Target, a PqqD family chaperone of lasso peptide biosynthesis from Streptomyces: MKLSLARDVTLTPVDSGAVLLDGRRGRYYQLNASGSAILHKLLDGDTPAAAAASLSESAPVSEERVHQDVLALVRSLSEADLVEVTQ

Starting antibody Fv: VH: EVQLVQSGAEVKKPGSSVKVSCKASGYTSSLQFYSWVRQAPGQGLEWMGEIFGAFGLANYAQKFQGRVTITADESTSTAYMELSSLRSEDTAVYYCARDFPDAGNPSDYWGQGTLVTVSS VL: NFMLTQPHSVSESPGKTVTISCTRSSGSIGDNDVQWYQQRPGSAPTTVIYRNDFRPSGVPDRFSGSIDSSSNSASLTISGLKTEDEADYYCQSRDSDNYAAVFGGGTKLTVL

A model of the two together, with the target as the first chain:
Amino acid sequence: MKLSLARDVTLTPVDSGAVLLDGRRGRYYQLNASGSAILHKLLDGDTPAAAAASLSESAPVSEERVHQDVLALVRSLSEADLVEVTQ
Amino acid sequence: EVQLVQSGAEVKKPGSSVKVSCKASGYTSSLQFYSWVRQAPGQGLEWMGEIFGAFGLANYAQKFQGRVTITADESTSTAYMELSSLRSEDTAVYYCARDFPDAGNPSDYWGQGTLVTVSS
Amino acid sequence: NFMLTQPHSVSESPGKTVTISCTRSSGSIGDNDVQWYQQRPGSAPTTVIYRNDFRPSGVPDRFSGSIDSSSNSASLTISGLKTEDEADYYCQSRDSDNYAAVFGGGTKLTVL
Repeated sequence: MKLSLARDVTLTPVDSGAVLLDGRRGRYYQLNASGSAILHKLLDGDTPAAAAASLSESAPVSEERVHQDVLALVRSLSEADLVEVTQ
Repeated sequence: EVQLVQSGAEVKKPGSSVKVSCKASGYTSSLQFYSWVRQAPGQGLEWMGEIFGAFGLANYAQKFQGRVTITADESTSTAYMELSSLRSEDTAVYYCARDFPDAGNPSDYWGQGTLVTVSS
Repeated sequence: NFMLTQPHSVSESPGKTVTISCTRSSGSIGDNDVQWYQQRPGSAPTTVIYRNDFRPSGVPDRFSGSIDSSSNSASLTISGLKTEDEADYYCQSRDSDNYAAVFGGGTKLTVL
């Protein structure tokens, strides 16, 4: 199971985060630095547990908080139709 | 068509636990979220928590943290909500709901509700 | 940690328009999407508006949603009222910090 960007969605780094552009609808979604870091790890195929372990080592944040942030991010991006899960 | 069918009504004593099931039938996406919402008699809706089934990640309302456990079994398309240390004020109808994040026209689906009565 | 405040009840005549308000106590209404649910007596809720102003398939176009940053509120507007619109209506949004969902207290709509 792997998270991927939906068709015609691009991810572009910006000052302290990233922007997802939905080329199908001409809309964008802004991510802060933590959202960008989480999304990159999930797109690289990391499990939520692996992403949480990695991010909690580099920032003063618990693994439980990172798991909450992962859930919120995936919900938001899924509701905006910006991501999909592939097998 | 997607349908959510919940387990039947339950009568429980204070201090016990209840586990309500919510089985989805029909076509389902791996991006499915299961939410649990309750409604006490004559009262409004109260969110309890949610789970993203693909990752097994749950988030709970602070009020229920430590008493509620939400799980999902993707192989059977079934979500569960377990509430422990029951009190009379936990008497309510418990609903499950799923988002349906299809491209184009997402819809929520709600189960029929499960009445849990907590009485001595 | 915020509340969504709705009027307890509203009423209006068939064919008219009603607006149900939903005011957020803290944080910005515009930072988290607002959903609206309809619940008829004895039934599970159904979604009539999601993501502030989108209608699910099958919801009549006389249902519309909006947000107003200046009053920190959301509104559900139902035009051309019908007797079948008589129901309880709930708004819902999320906490920006812990992402918990919060429902408003609900509004009973009576169509007289």

The site is largely helical, with a hydrophobic patch (Val70, Leu71, Val74) beside charged residues such as Arg75 and Glu79. Binder residues are marked HC (heavy chain) or LC (light chain), and unmarked residues belong to the target. Numbering runs sequentially along each chain. However plausible, the structures and binding effects described here are computed, not measured.

## Step 1: HC and LC as given, isoleucine at LC 99

Isoleucine goes in place of LC Tyr99, a CDR-L3 residue resting against Asp69 and Ala72. The substitution renders the binder less sticky in the prediction. No reliable pose emerges, so the cause is unclear, and the starting sequence remains the working design.

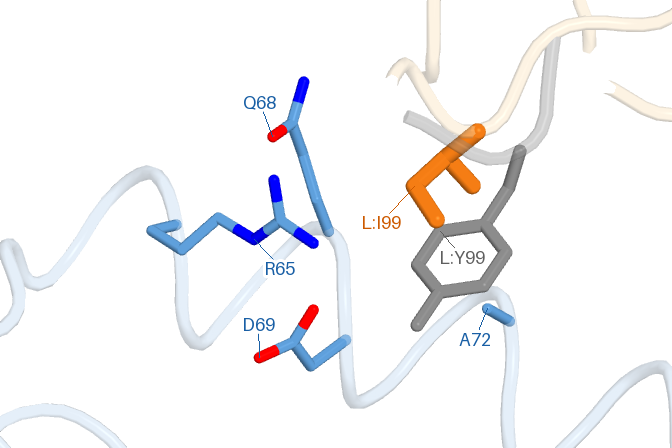
Isoleucine (orange) in place of LC Tyr99 (gray), overlaid on the earlier pose, with target Arg65, Gln68, Asp69 and Ala72 in blue. Each close-up shows one of several predicted models, with close polar atoms joined by dashes; the text follows the consensus of the predictions, so the two can differ.

## Step 2: Methionine at HC 52

Here methionine is examined in place of HC Phe52, which touches Val74 from CDR-H2. Predicted binding is diminished. The variant cannot be placed with confidence, but a flexible chain may cover the hydrophobic patch less well than a rigid ring.

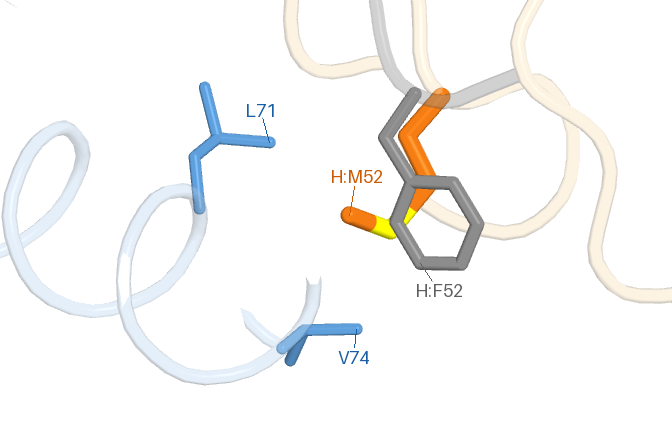
Methionine in place of HC Phe52, with target Leu71 and Val74.

## Step 3: Glutamine at LC 99

Glutamine goes in place of LC Tyr99, the neighbor of Asp69 and Ala72. Judged against the working design, the modelled hold is looser. The new contacts are uncertain; a polar amide may be a poor partner for Ala72.

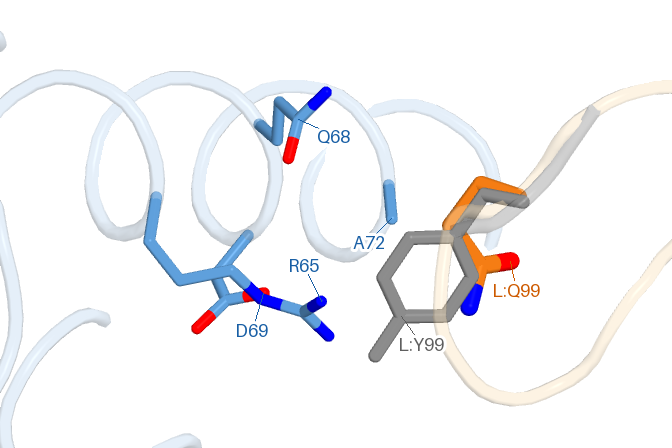
Glutamine in place of LC Tyr99, overlaid on the earlier pose near target Asp69 and Ala72.

## Step 4: Arginine at HC 31

Arginine goes in place of HC Leu31, which meets Val85 from CDR-H1. This makes the binder stickier in the prediction and is carried forward.

The arginine forms a salt bridge with Asp81, lies against Ser78 and Val83, and hydrogen-bonds to the Val83 backbone, while HC Ala54 picks up Val85. A long, positive side chain probably suits this acidic edge of the site.

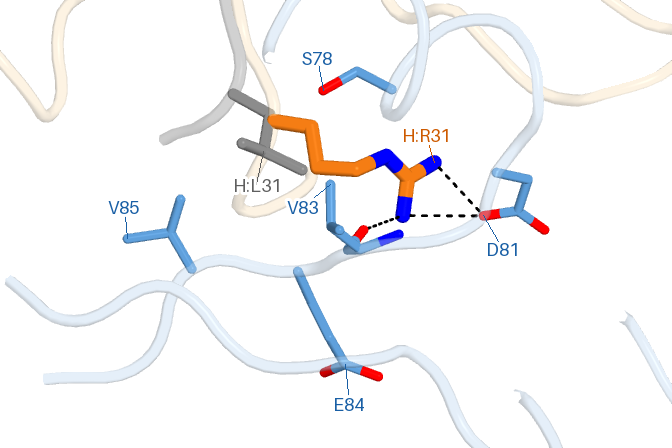
Arginine in place of HC Leu31, with target Ser78, Asp81, Val83 and Val85.

## Step 5: Serine at LC 94

Serine is examined in place of LC Arg94, which lies against Arg75 despite their shared charge. Computed binding is diminished, and no dependable pose results. The long side chain's packing may be worth more than the repulsion costs.

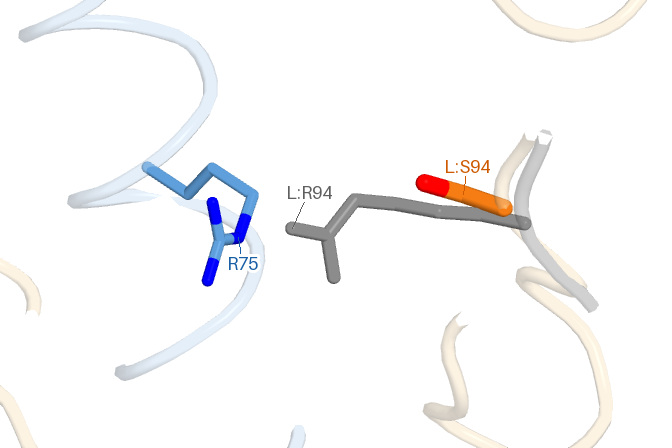
Serine in place of LC Arg94, with target Arg75.

## Step 6: Glutamine at LC 99, with HC Arg31 present

Glutamine again goes in place of LC Tyr99, which now hydrogen-bonds to Arg65 and Asp69 and touches Gln68 and Ala72. The predicted hold is looser than the working design's. The pose is unresolved, but glutamine may fail to reproduce that mix of bonding and packing.

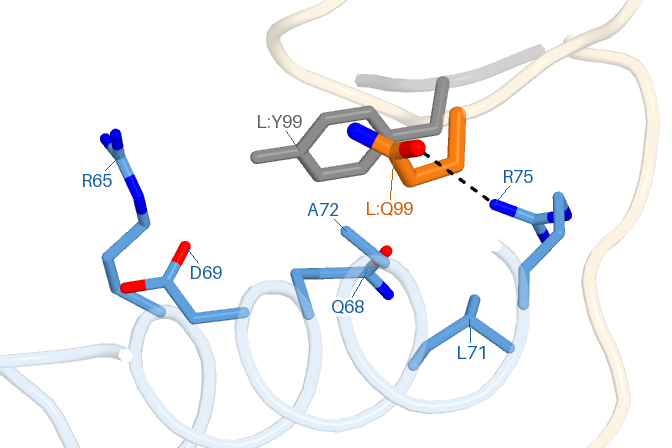
Glutamine in place of LC Tyr99, with target Arg65, Gln68, Asp69 and Ala72.

## Step 7: Tyrosine at HC 102

Tyrosine goes in place of HC Asp102, a CDR-H3 residue that only grazes Ser78 and Glu79. The modelled binder becomes less sticky. Tyrosine merely brushes Ser78 and Asp81, apparently adding bulk without useful packing.

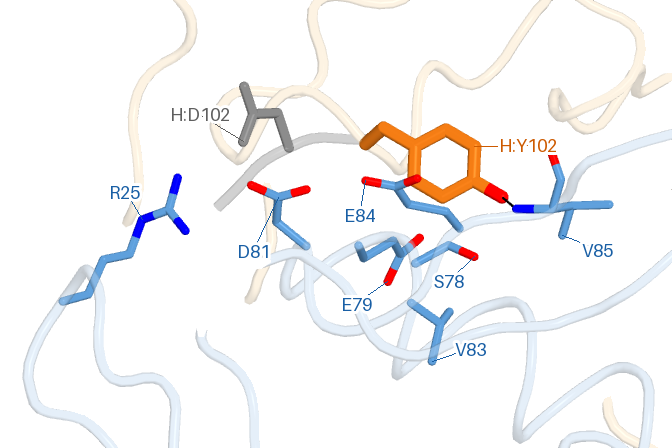
Tyrosine in place of HC Asp102, with target Ser78, Glu79 and Asp81.

## Step 8: Leucine at HC 103

Leucine is examined in place of HC Ala103, which touches Ala80 and shares a backbone-to-backbone hydrogen bond with Glu79. Predicted binding falls, with no trustworthy pose. A larger side chain may keep the two backbones apart.

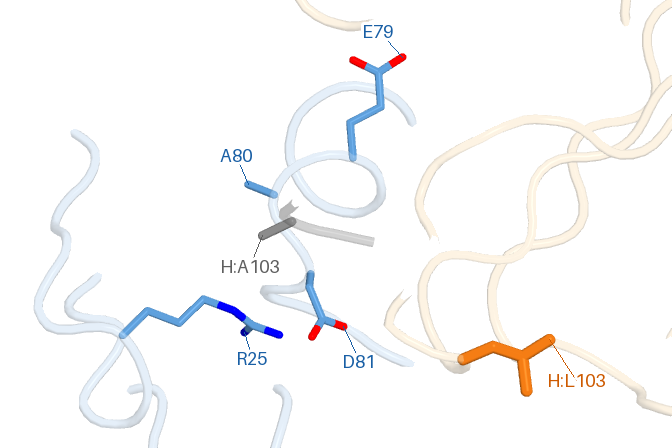
Leucine in place of HC Ala103, overlaid on the earlier pose near target Glu79, Ala80 and Asp81.

## Step 9: Valine at HC 57

Valine goes in place of HC Leu57, which nestles among Pro48, His67, Val70 and Leu71. Against the working design, the computed hold is far looser. Its placement is uncertain, but valine, though also hydrophobic, is probably too short to fill this space.

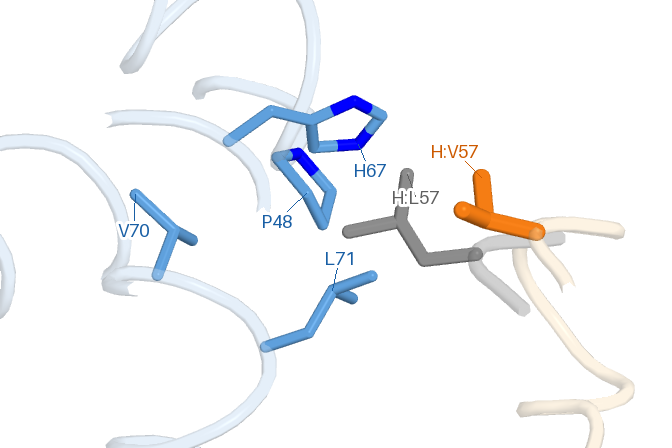
Valine in place of HC Leu57, with target Pro48, His67, Val70 and Leu71.

## Step 10: Glutamate at HC 102

Glutamate goes in place of HC Asp102, at the fringe of Ser78 and Glu79. The binder is predicted to be about as sticky as before, and aspartate stays. Glutamate finds no lasting contact, so extending the same charge seems to offer little.

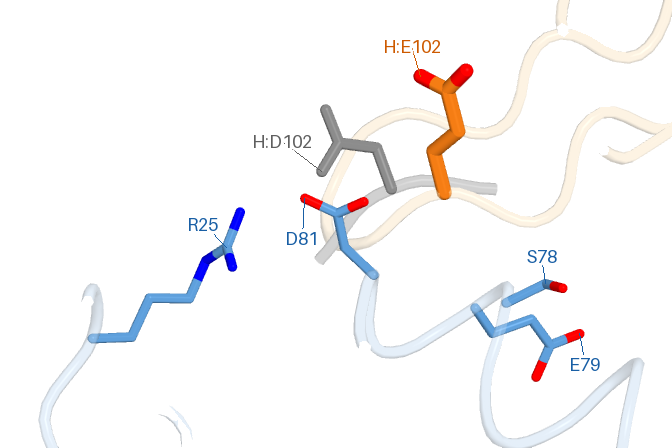
Glutamate in place of HC Asp102, with target Ser78, Glu79 and Asp81.

## Step 11: Serine at HC 102

Serine is examined in place of HC Asp102, which skims Ser78 and Glu79. Predicted binding is enhanced, and serine joins the working design.

Its contacts with Ser78, Glu79 and Asp81 are too faint to explain the gain. It may help by removing a negative charge near acidic target residues without bringing tyrosine's bulk.

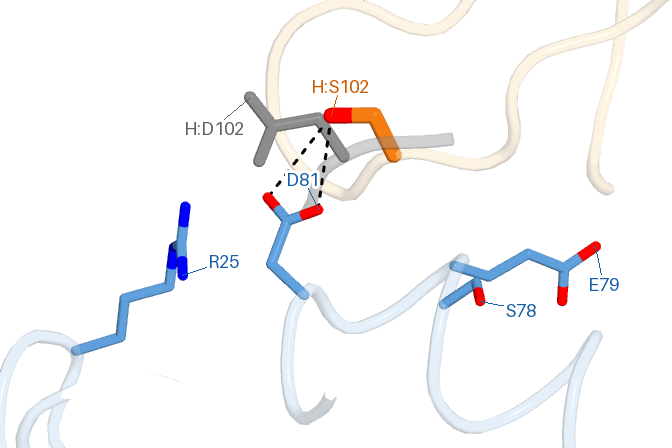
Serine in place of HC Asp102, with target Ser78, Glu79 and Asp81.

## Step 12: Leucine at HC 33

Leucine goes in place of HC Phe33, which leans on Arg75. Compared with the working design, the modelled hold is far looser, and no clear pose emerges. An aromatic face can interact favorably with arginine's positive group, which may be what leucine lacks.

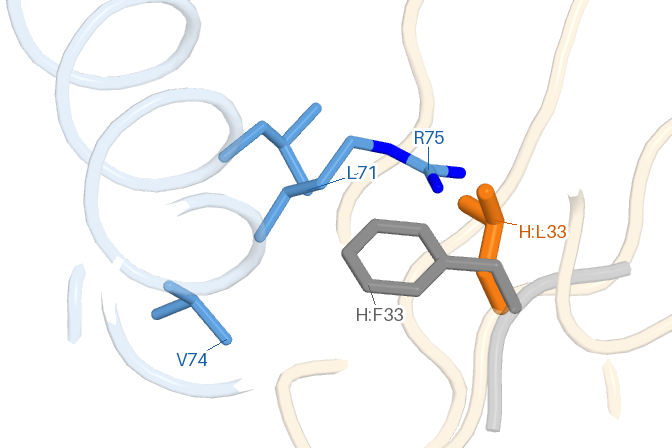
Leucine in place of HC Phe33, overlaid on the earlier pose near target Leu71, Val74 and Arg75.

## Step 13: Phenylalanine at HC 31

Phenylalanine goes in place of HC Arg31, which pairs with Asp81, touches Ser78 and bonds to the Val83 backbone. The binder becomes far less sticky in the prediction and has no reliable pose. Like leucine, phenylalanine can make neither polar interaction, suggesting that size alone is insufficient here.

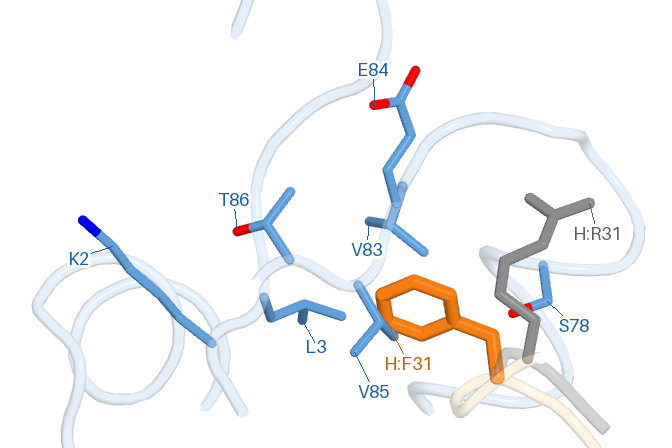
Phenylalanine in place of HC Arg31, overlaid on the earlier pose near target Ser78, Val83 and Val85.

## Step 14: Isoleucine at LC 99, with HC Arg31 and HC Ser102 present

Isoleucine is examined again in place of LC Tyr99, which now rests on Gln68 and Ala72. Computed binding is enhanced, and the substitution is kept.

Isoleucine lies against Arg65 and Gln68. HC Phe33 gains Val74 and Ser78, and HC Phe52 gains Leu71. Meanwhile HC Ala54 loses Val85, HC Phe55 loses Val74, and HC Asp99 loses its salt bridge to Arg75. The same substitution fared worse in step 1, so its value seems to depend on the heavy-chain changes, perhaps through how the whole interface settles.

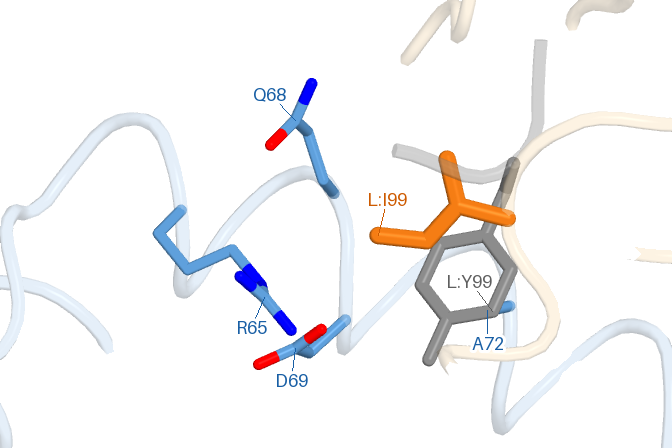
Isoleucine in place of LC Tyr99, with target Arg65, Gln68, Asp69 and Ala72.

## Step 15: Arginine at HC 100

Arginine goes in place of HC Phe100, which covers Arg75, Ser78 and Glu79. Judged against the working design, the predicted hold is looser.

Arginine still touches Arg75 and forms a salt bridge with Glu79, and HC Glu50 gains Leu71. However, both this position and HC Phe33 lose Ser78, HC Phe52 loses Leu71, and LC Ile99 loses Arg65. The new charge pair apparently cannot repay the lost packing.

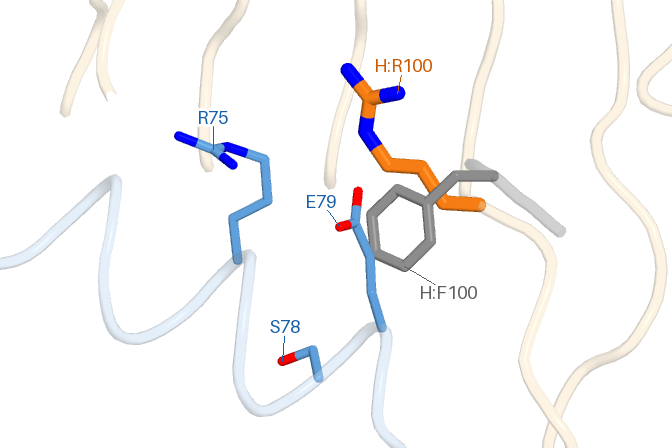
Arginine in place of HC Phe100, with target Arg75, Ser78 and Glu79.

## Step 16: Phenylalanine at HC 103

Phenylalanine goes in place of HC Ala103, whose backbone now hydrogen-bonds to Asp81. This renders the modelled binder far less sticky. The pose shifts and the ring meets target Ala33, suggesting that the earlier arrangement has no room for it.

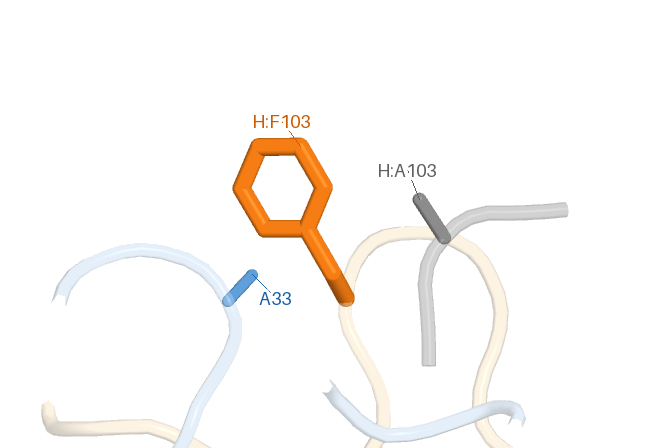
Phenylalanine in place of HC Ala103, with target Ala33 and the earlier binder overlaid on the new pose.

## Step 17: Tyrosine at HC 59

Tyrosine is examined in place of HC Asn59, which touches Gln68 and Leu71 and hydrogen-bonds to the Gln68 backbone. Predicted binding is greatly diminished. The pose is uncertain, but the ring probably crowds the helix and forfeits that bond.

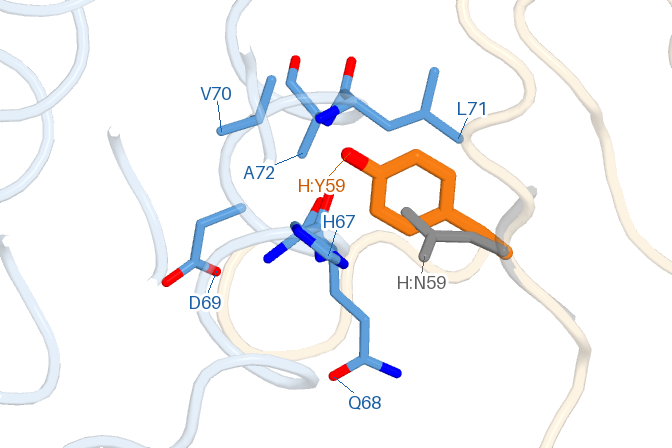
Tyrosine in place of HC Asn59, overlaid on the earlier pose near target Gln68 and Leu71.

## The resulting design

The best of the series is the working design from step 14, with HC Arg31, HC Ser102 and LC Ile99. It is predicted to bind far better than the start.

Its sequence: VH: EVQLVQSGAEVKKPGSSVKVSCKASGYTSSRQFYSWVRQAPGQGLEWMGEIFGAFGLANYAQKFQGRVTITADESTSTAYMELSSLRSEDTAVYYCARDFPSAGNPSDYWGQGTLVTVSS VL: NFMLTQPHSVSESPGKTVTISCTRSSGSIGDNDVQWYQQRPGSAPTTVIYRNDFRPSGVPDRFSGSIDSSSNSASLTISGLKTEDEADYYCQSRDSDNIAAVFGGGTKLTVL

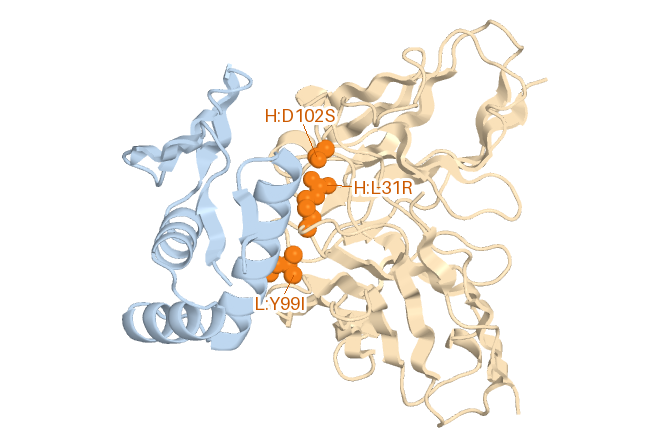
The final complex, with the target pale blue, the binder pale orange and side chains that differ from the start as orange spheres.

The predictions favor a hydrophobic, largely aromatic center: HC Phe52 and HC Leu57 on the patch around Leu71, and HC Phe33 and HC Phe100 against Arg75. HC Phe55 adds packing and HC Glu50 pairs with Arg75, though neither is varied here.

Around that center, they favor arginine at HC 31 to reach Asp81, a compact hydrogen-bonding asparagine at HC 59, a small neutral residue at HC 102, alanine at HC 103 and the long arginine at LC 94. Isoleucine is preferred at LC 99 only in the design that already carries both heavy-chain substitutions.

They disfavor replacing the central rings, shortening HC Leu57, making HC 31 hydrophobic, putting glutamine at LC 99, and placing bulky side chains at HC 59, HC 102 or HC 103.